A tryptophan on one of the target's strands was the most distinctive residue of this site, with the binder's tail lying against it. The target was a GFA family protein from Parvularcula, possibly a single domain of it, and the binder was a 63-residue minibinder.

Target sequence: MSDHHVTGRCLCGAVTYEATSEHDAIGICHCTDCLRWMGGPFHGVDCKTLKTDGPVLWYRSSDHAERGSCSKCGTALFWKMIDGSHPTVTAGSLDAPEAMNGIKSHIFIDQKPGYYDFKGDAPRLTGEEVIALFMEQMKAEDA

Starting binder sequence: DNKIVYDVMMKLMLKYAKNKKSLSSKDIEKMFKEAADKLPNLTPKQQKLMKKMYKKMLAFFKF

A model of the two together, with the target as the first chain:
Amino acid sequence: MSDHHVTGRCLCGAVTYEATSEHDAIGICHCTDCLRWMGGPFHGVDCKTLKTDGPVLWYRSSDHAERGSCSKCGTALFWKMIDGSHPTVTAGSLDAPEAMNGIKSHIFIDQKPGYYDFKGDAPRLTGEEVIALFMEQMKAEDA
Amino acid sequence: DNKIVYDVMMKLMLKYAKNKKSLSSKDIEKMFKEAADKLPNLTPKQQKLMKKMYKKMLAFFKF
């Protein structure tokens, strides 16, 4: 379907961004890296493009990816590959969060601690199930 | 031609997922090093596939 244009900002307003996404729903990652970084599960809007303005602190969280936050107020804003691919913005940083029509999936549900939960019936994938989906995707792209 | 790469990687991914409550980026790194040890004579095409798989897996898992 058509792309969605979204905008957002950090808590203090010093960082702003605009992005395009093929999705009108968010993904939730419950892995321990996301929990450690955000203090809770990562609420992500997967995007095709991302353009930022203002003082972003990019932390290289692995050999391949970095996580962006506002260097003035610390708001968690972005995840992306170092090469700029697969940009993701935090749903809570959207100017219009109501543009998102719910949750499309939960990944790494087997890593979720017991002290929170979510409503709804969106698919809940364990790490093993995420791996299986990934391998099916890789085989399809190779074909 | 790429079948051996997929077979080795599937076995390793399931092994690491089964033996861990939590996968980390270090686990993914270790898994790919183990795959390289099990596949010492990859063609350039197969090496490219391995690199693509590593990159895409980390992006897919948001590590």
């Amino acid at each position: 379907m058509s792309d969605h244009h979204v905008t957002g900002r950090c808590l203090c307003g010093a960082v702003t961004y605009e992005a395009t996404s093929e999705h009108d729903a968010i993904g939730i990652c419950h892995c321990t890296d996301c929990l450690r970084w955000m203090g809770g599960p990562f609420h992500g809007v997967d995007c095709k493009t991302l353009k930022t303005d203002g003082p972003v602190l990019w932390y290289r969280s692995s050999d391949h990816a970095e996580r962006g936050s506002c260097s003035k107020c610390g708001t968690a804003l972005f995840w992306k590959m170092i090469d700029g691919s697969h940009p993701t913005v935090t749903a809570g940083s959207l100017d219009a969060p109501e543009a998102m029509n719910g949750i499309k999936s939960h990944i790494f549900i087997d890593q979720k601690p017991g002290y929170y939960d979510f409503k709804g019936d969106a698919p809940r994938l364990t790490g093993e199930e995420v791996i299986a989906l990934f391998m099916e995707q890789m085989k399809a792209e190779d074909a | 031609d790429n079948k051996i790469v997929y077979d080795v990687m599937m076995k390793l991914m399931l092994k690491y997922a089964k033996n861990k409550k939590s996968l980390s980026s270090k686990d993914i790194e270790k898994m790919f090093k183990e795959a390289a040890d099990k596949l010492p004579n990859l063609t350039p095409k197969q090496q490219k596939l391995m690199k693509k798989m590593y990159k895409k897996m980390l992006a897919f898992f948001k590590f």

All structures and binding outcomes here were computed, not measured.

The tryptophan was W79. The starting binder also laid its first and third helices against a helical stretch of the target bearing I131, F134, M135 and M138. Each variant mutated the incumbent, the best binder so far.

## Variant 1: S25Q/K56N/M57W

For S25Q/K56N/M57W, the predicted binding verdict was unfavorable. In the binder's third helix, K56 had rested on the target's F134 and M138 and formed a salt bridge with E141, while M57 also lay against F134. Binder S25, in the second helix, had only grazed target S62. The variant could not be placed reliably, so its contacts were unknown. Asparagine lacks lysine's reach and charge, and tryptophan needs more room than methionine, but no single mutation could be blamed.

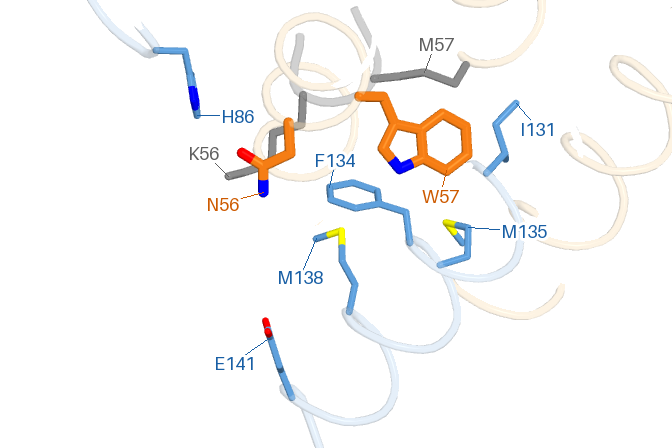
K56N and M57W near target F134, M138 and E141, with old side chains gray, new ones orange and target residues blue. Dashes in these pictures mark polar contacts in a single prediction; some don't hold up in repeat predictions, and the text doesn't count them.

## Variant 2: A17Y

Grafting A17Y onto the incumbent improved its predicted grip on the target. The alanine, in the binder's first helix, had touched only the target's E128. Tyrosine kept that contact, extended to F108, G127 and I131, and hydrogen-bonded to D110 and the G127 backbone. A large ring with a polar tip probably suited this patch, where nonpolar surface bordered hydrogen-bond acceptors. Nearby, binder L14 gained contact with target I131. A17Y was carried forward.

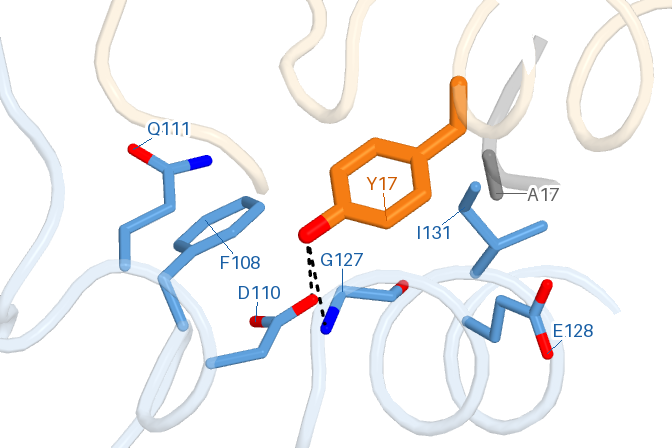
A17Y with target F108, D110, Q111, G127, E128 and I131.

## Variant 3: Y17H

The binder with Y17H was a weaker predicted hit than the incumbent. Histidine still hydrogen-bonded to the target's D110 and lay against G127, E128 and I131, but it lost F108 and the bond to the G127 backbone. The smaller ring apparently could not span the patch, and satisfying D110 was not enough to match tyrosine. Y17 stayed.

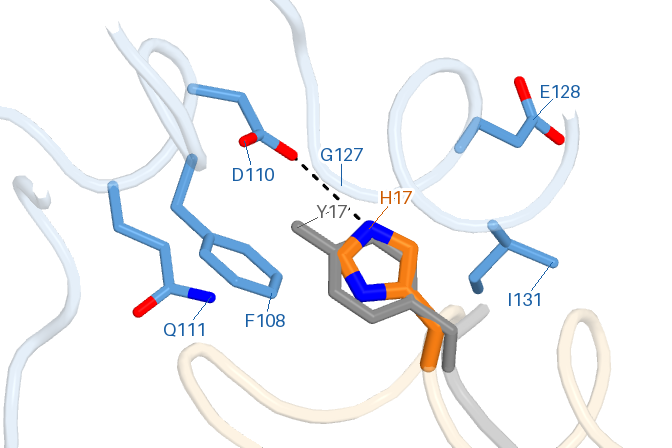
Y17H with target F108, D110, G127 and I131.

## Variant 4: Y6K

Predicted binding by the Y6K variant trailed far behind that of the incumbent. Y6, early in the binder's first helix, had covered the target's M135, M138, K139 and D142, hydrogen-bonding to D142 and the M138 backbone. No trustworthy arrangement of the complex emerged with lysine. Although it might have paired with D142, it removed a broad ring from the methionines and put positive charge near K139, either of which could have hurt. Y6 was retained.

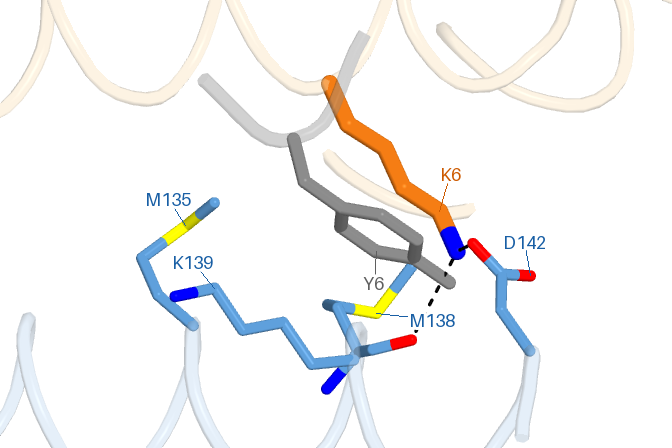
Y6K with target M135, M138, K139 and D142.

## Variant 5: S22K

Predicted binding strength for S22K seemed level with the incumbent's. The serine, in the loop after the binder's first helix, had hardly reached the target's Q111, whereas lysine formed a salt bridge with D33. Exposed ion pairs often add little because water already solvates both partners well, which may have applied here. S22K was not adopted.

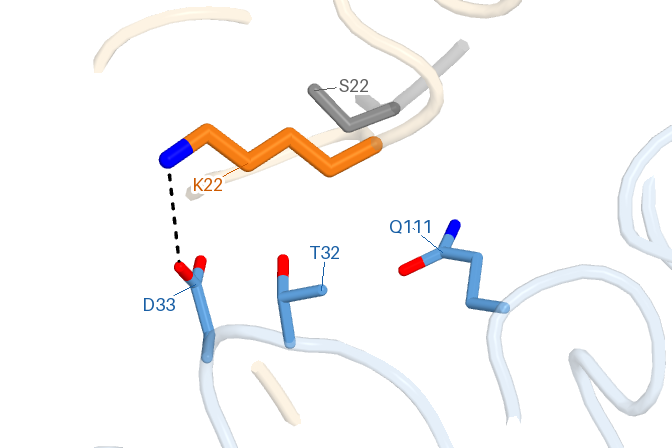
S22K with target T32, D33 and Q111.

## Variant 6: K62R

For K62R, the predicted binding verdict was neutral. K62, in the binder's tail, had paired with the target's D46, hydrogen-bonded to T88, and met W79 through both packing and a backbone hydrogen bond. Arginine kept the polar links and added a backbone bond to target R67, while its packing shifted from W79 to F42. Either long, positive side chain seemed able to serve D46, and lysine remained.

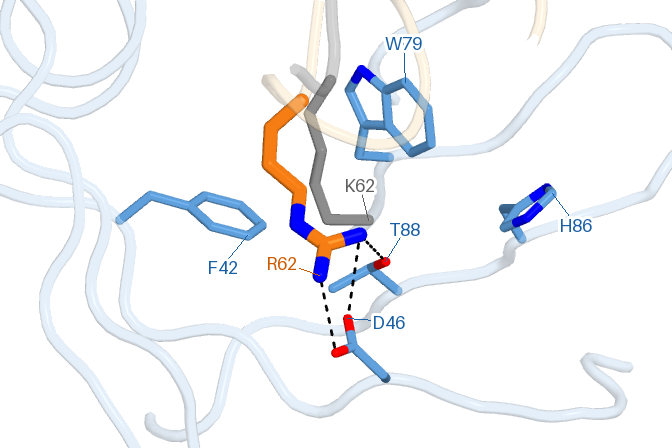
K62R with target F42, D46, W79 and T88.

## Variant 7: F61Y

Introducing F61Y loosened the incumbent's predicted grip. At the end of the binder's third helix, F61 had nestled against the target's F108, V130 and I131. Tyrosine kept only F108 and found no hydrogen-bond partner on the target, while neighboring binder F60 lost target L133. A hydroxyl is costly to bury without a partner, so it probably displaced the ring from this greasy patch. F61 stayed.

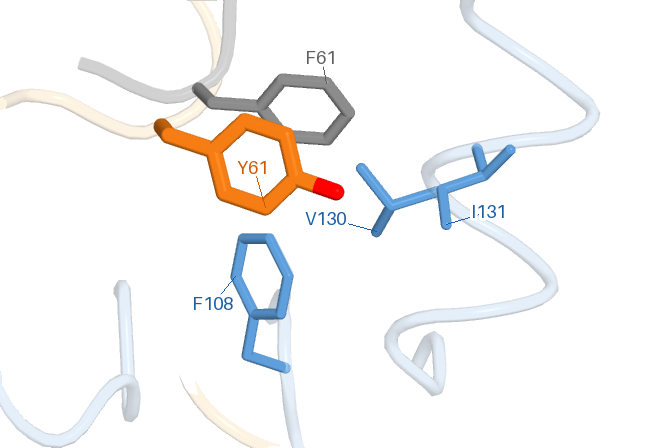
F61Y with target F108, V130 and I131.

## Variant 8: L58H

The binder with L58H was a far stronger predicted hit than the incumbent. Leucine, in the binder's third helix, had contacted only the target's H64. Histidine lay against S62, D63, H64 and M81, and binder F61 gained contact with target F134. A flat, polar ring plausibly fitted this largely polar part of the target better than a branched hydrocarbon did. L58H joined the incumbent.

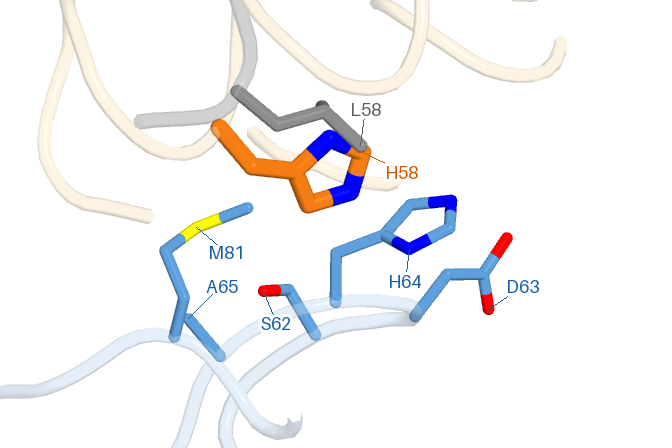
L58H with target S62, D63, H64 and M81.

## Variant 9: L14H/L23F/F63V

Predicted binding by the L14H/L23F/F63V variant fell short of the incumbent's. In the binder's first helix, H14 touched the target's E128 and I131 just as leucine had. Loop residue F23 settled on I131, which L23 had merely brushed, and the terminal residue's backbone hydrogen bond moved from target S61 to S62. Elsewhere, binder Y54 lost its hold on target D63, and binder K55 left target H64. The mutated positions' own contacts did not explain the decline, and all three mutations were discarded.

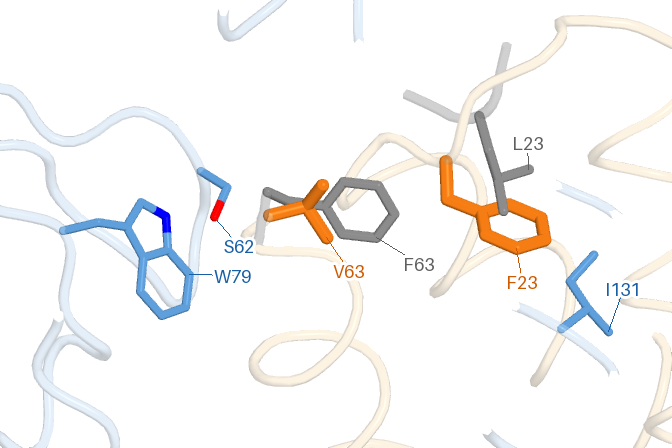
F63V and L23F with target S62, W79 and I131.

## Variant 10: M13Q/K21E/Y54K

Predicted binding strength for M13Q/K21E/Y54K seemed far lower than the incumbent's. In the binder's first helix, Q13 kept methionine's contacts with the target's I131 and M135 but lost F134. Loop residue E21 preserved lysine's backbone bond to target Q111. In the third helix, K54 kept target H64 but gave up tyrosine's packing and hydrogen bond with D63, which binder H58 also left. A polar amide on nonpolar surface and the missing tyrosine were both plausible causes, and they could not be separated. The incumbent stood.

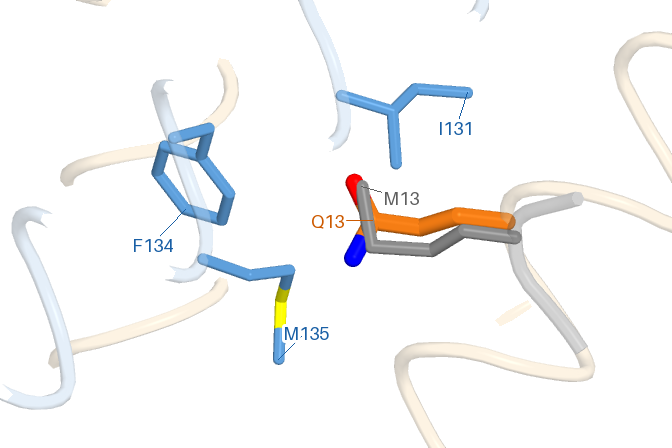
M13Q with target I131, F134 and M135.

## Variant 11: K55R

For K55R, the predicted binding verdict was neutral. K55, in the binder's third helix, had lain against the target's H64 and M81 and formed a salt bridge with D83. Arginine retained only H64, while binder K56 gained packing on target E141. Losing the D83 pair had no evident cost, suggesting that it contributed little. The mutation was not kept.

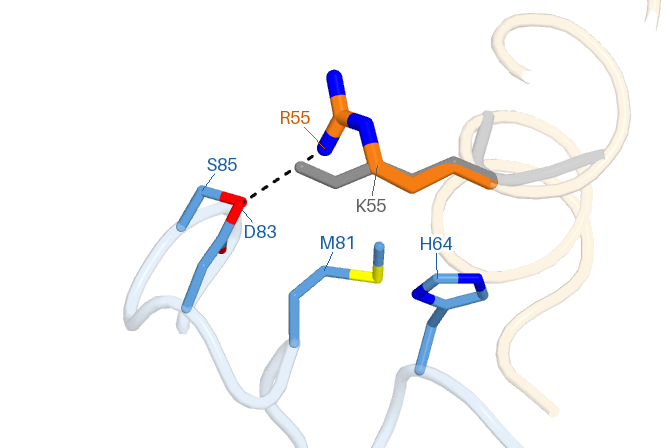
K55R with target H64, M81 and D83.

## Variant 12: Y6F/M10E/K56M

Grafting Y6F/M10E/K56M onto the incumbent tightened its predicted grip. Binder F6 covered the same target residues as tyrosine, without the hydrogen bonds. One helical turn along, E10 kept methionine's contact with target M135 and added a salt bridge to K139. Binder M56 stayed on target M138 but gave up F134 and the E141 salt bridge, and binder Y17 lost target E128 and its bond to the G127 backbone.

The new ion pair may have helped, though no mutation was tested alone. Set beside Y6K, the result suggested that position 6 depended more on its ring than its hydroxyl. All three mutations were carried forward.

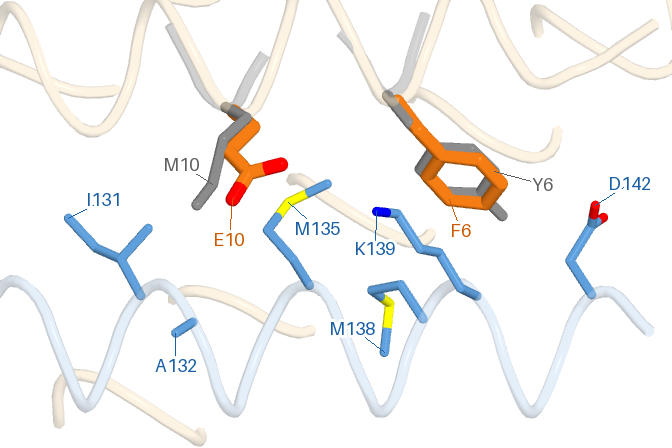
Y6F and M10E with target M135, M138, K139 and D142.

## Variant 13: K55R

On the updated incumbent, the binder with K55R was a comparable predicted hit. Arginine again kept the target's H64 while losing M81 and the D83 salt bridge. Seeing this in two backgrounds strengthened the inference that those contacts were dispensable. K55 remained.

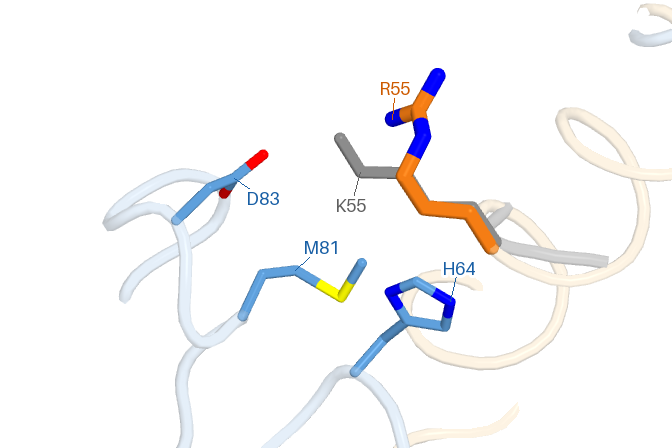
K55R with target H64, M81 and D83.

## Variant 14: F63V

Predicted binding by the F63V variant resembled that of the incumbent. The binder's last residue kept its backbone hydrogen bond to target S61 and added one to S62, while binder E10 lost its salt bridge to target K139 and binder H58 lost target D63. Position 63 worked through its backbone, which probably explained the tolerance. This also made L14H or L23F likelier sources of the decline in variant 9, although the background had changed. F63 stayed.

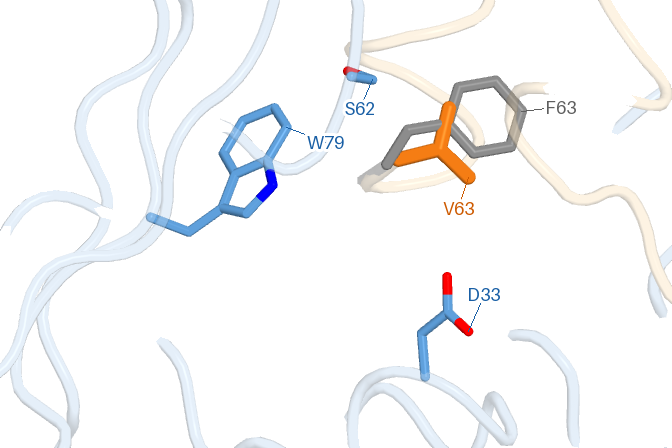
F63V with target D33, S62 and W79.

## Variant 15: M13I/K52R/K62R

Predicted binding strength for M13I/K52R/K62R seemed higher than the incumbent's. Binder I13 preserved methionine's contacts with the target's I131 and F134, and R52, in the third helix, preserved the salt bridge to E141. Binder R62 kept its links to target D46, R67, W79 and T88 while extending onto C29 and F42. Binder F60 gained target V130 and L133, as F61 lost V130.

Broader packing could have accounted for the gain, but K62R alone had been neutral in an earlier background, so credit belonged to the combination. All three mutations entered the incumbent.

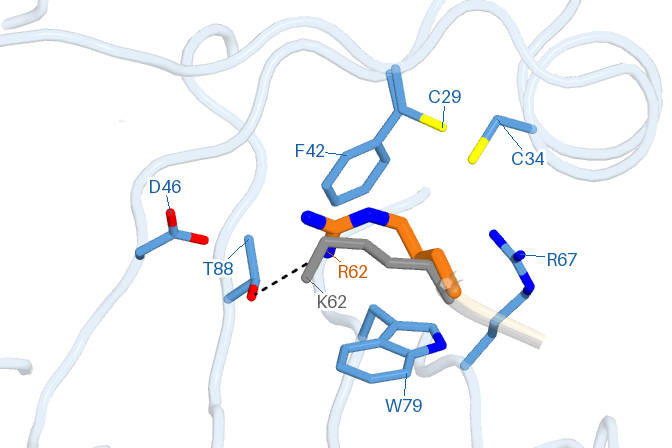
K62R with target C29, F42, D46, R67, W79 and T88.

## Variant 16: H58Q

For H58Q, the predicted binding verdict was unfavorable. Glutamine hydrogen-bonded to the target's S62 and to the backbones of D63 and H64, but lost histidine's packing against D63 and M81. The extra hydrogen bonds evidently did not compensate. Since leucine had also fared worse than histidine, the ring's shape probably mattered more than polarity alone. H58 was retained.

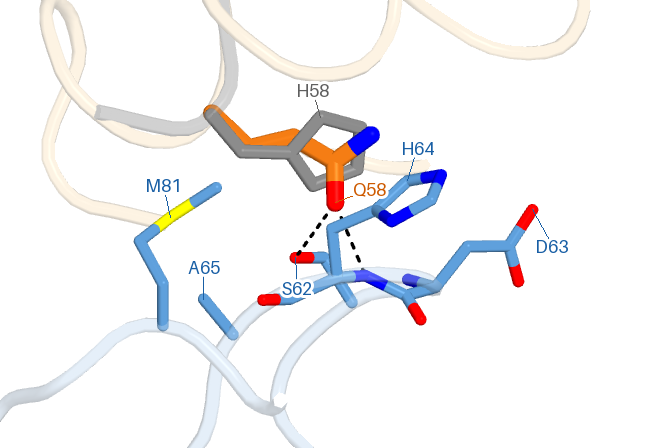
H58Q with target S62, D63, H64 and M81.

## What the target wanted

The best design was variant 15, which carried Y6F/M10E/M13I/A17Y/K52R/K56M/L58H/K62R. It was predicted to bind far better than the starting design, with a confidently modelled interface.

Final binder sequence: DNKIVFDVMEKLILKYYKNKKSLSSKDIEKMFKEAADKLPNLTPKQQKLMKRMYKMMHAFFRF

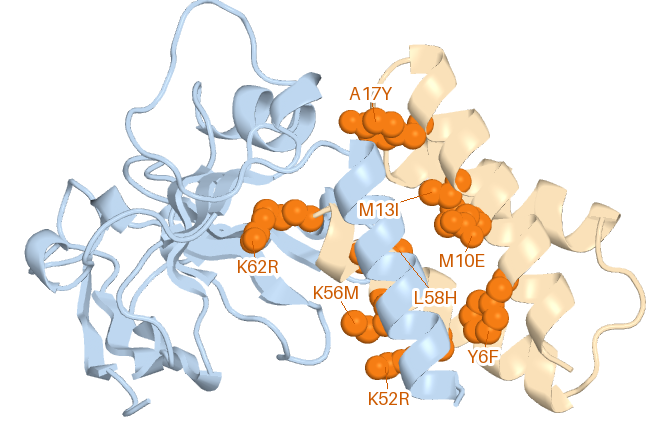
The whole final complex, with the target pale blue, the binder pale orange and side chains that differ from the start as orange spheres.

The predictions favored rings matched to their surroundings. The clearest cases were binder Y17, spanning the target's F108 and D110, and binder H58, lying between the target's S62–H64 stretch and M81. They also favored an aromatic residue at binder position 6 over the target's M135 and M138, and phenylalanine at 61 against F108 and I131. Nonpolar binder residues I13, M53, M57 and F60 surrounded target F134, and binder Y54 held target D63, though none was tested alone.

Charges were complementary in the best model: a long, positive side chain at binder position 62 met target D46 beside W79, binder R52 met target E141, and binder E10 met target K139. Yet adding a salt bridge from position 22 or losing one from 55 made little predicted difference, as did shrinking the side chain at 63.

The predictions argued against lysine at binder position 6, alanine or histidine at 17, leucine or glutamine at 58, and a hydroxyl on the ring at 61. Overall, they favored side chains that covered the target's surface broadly and placed polar groups where partners were available.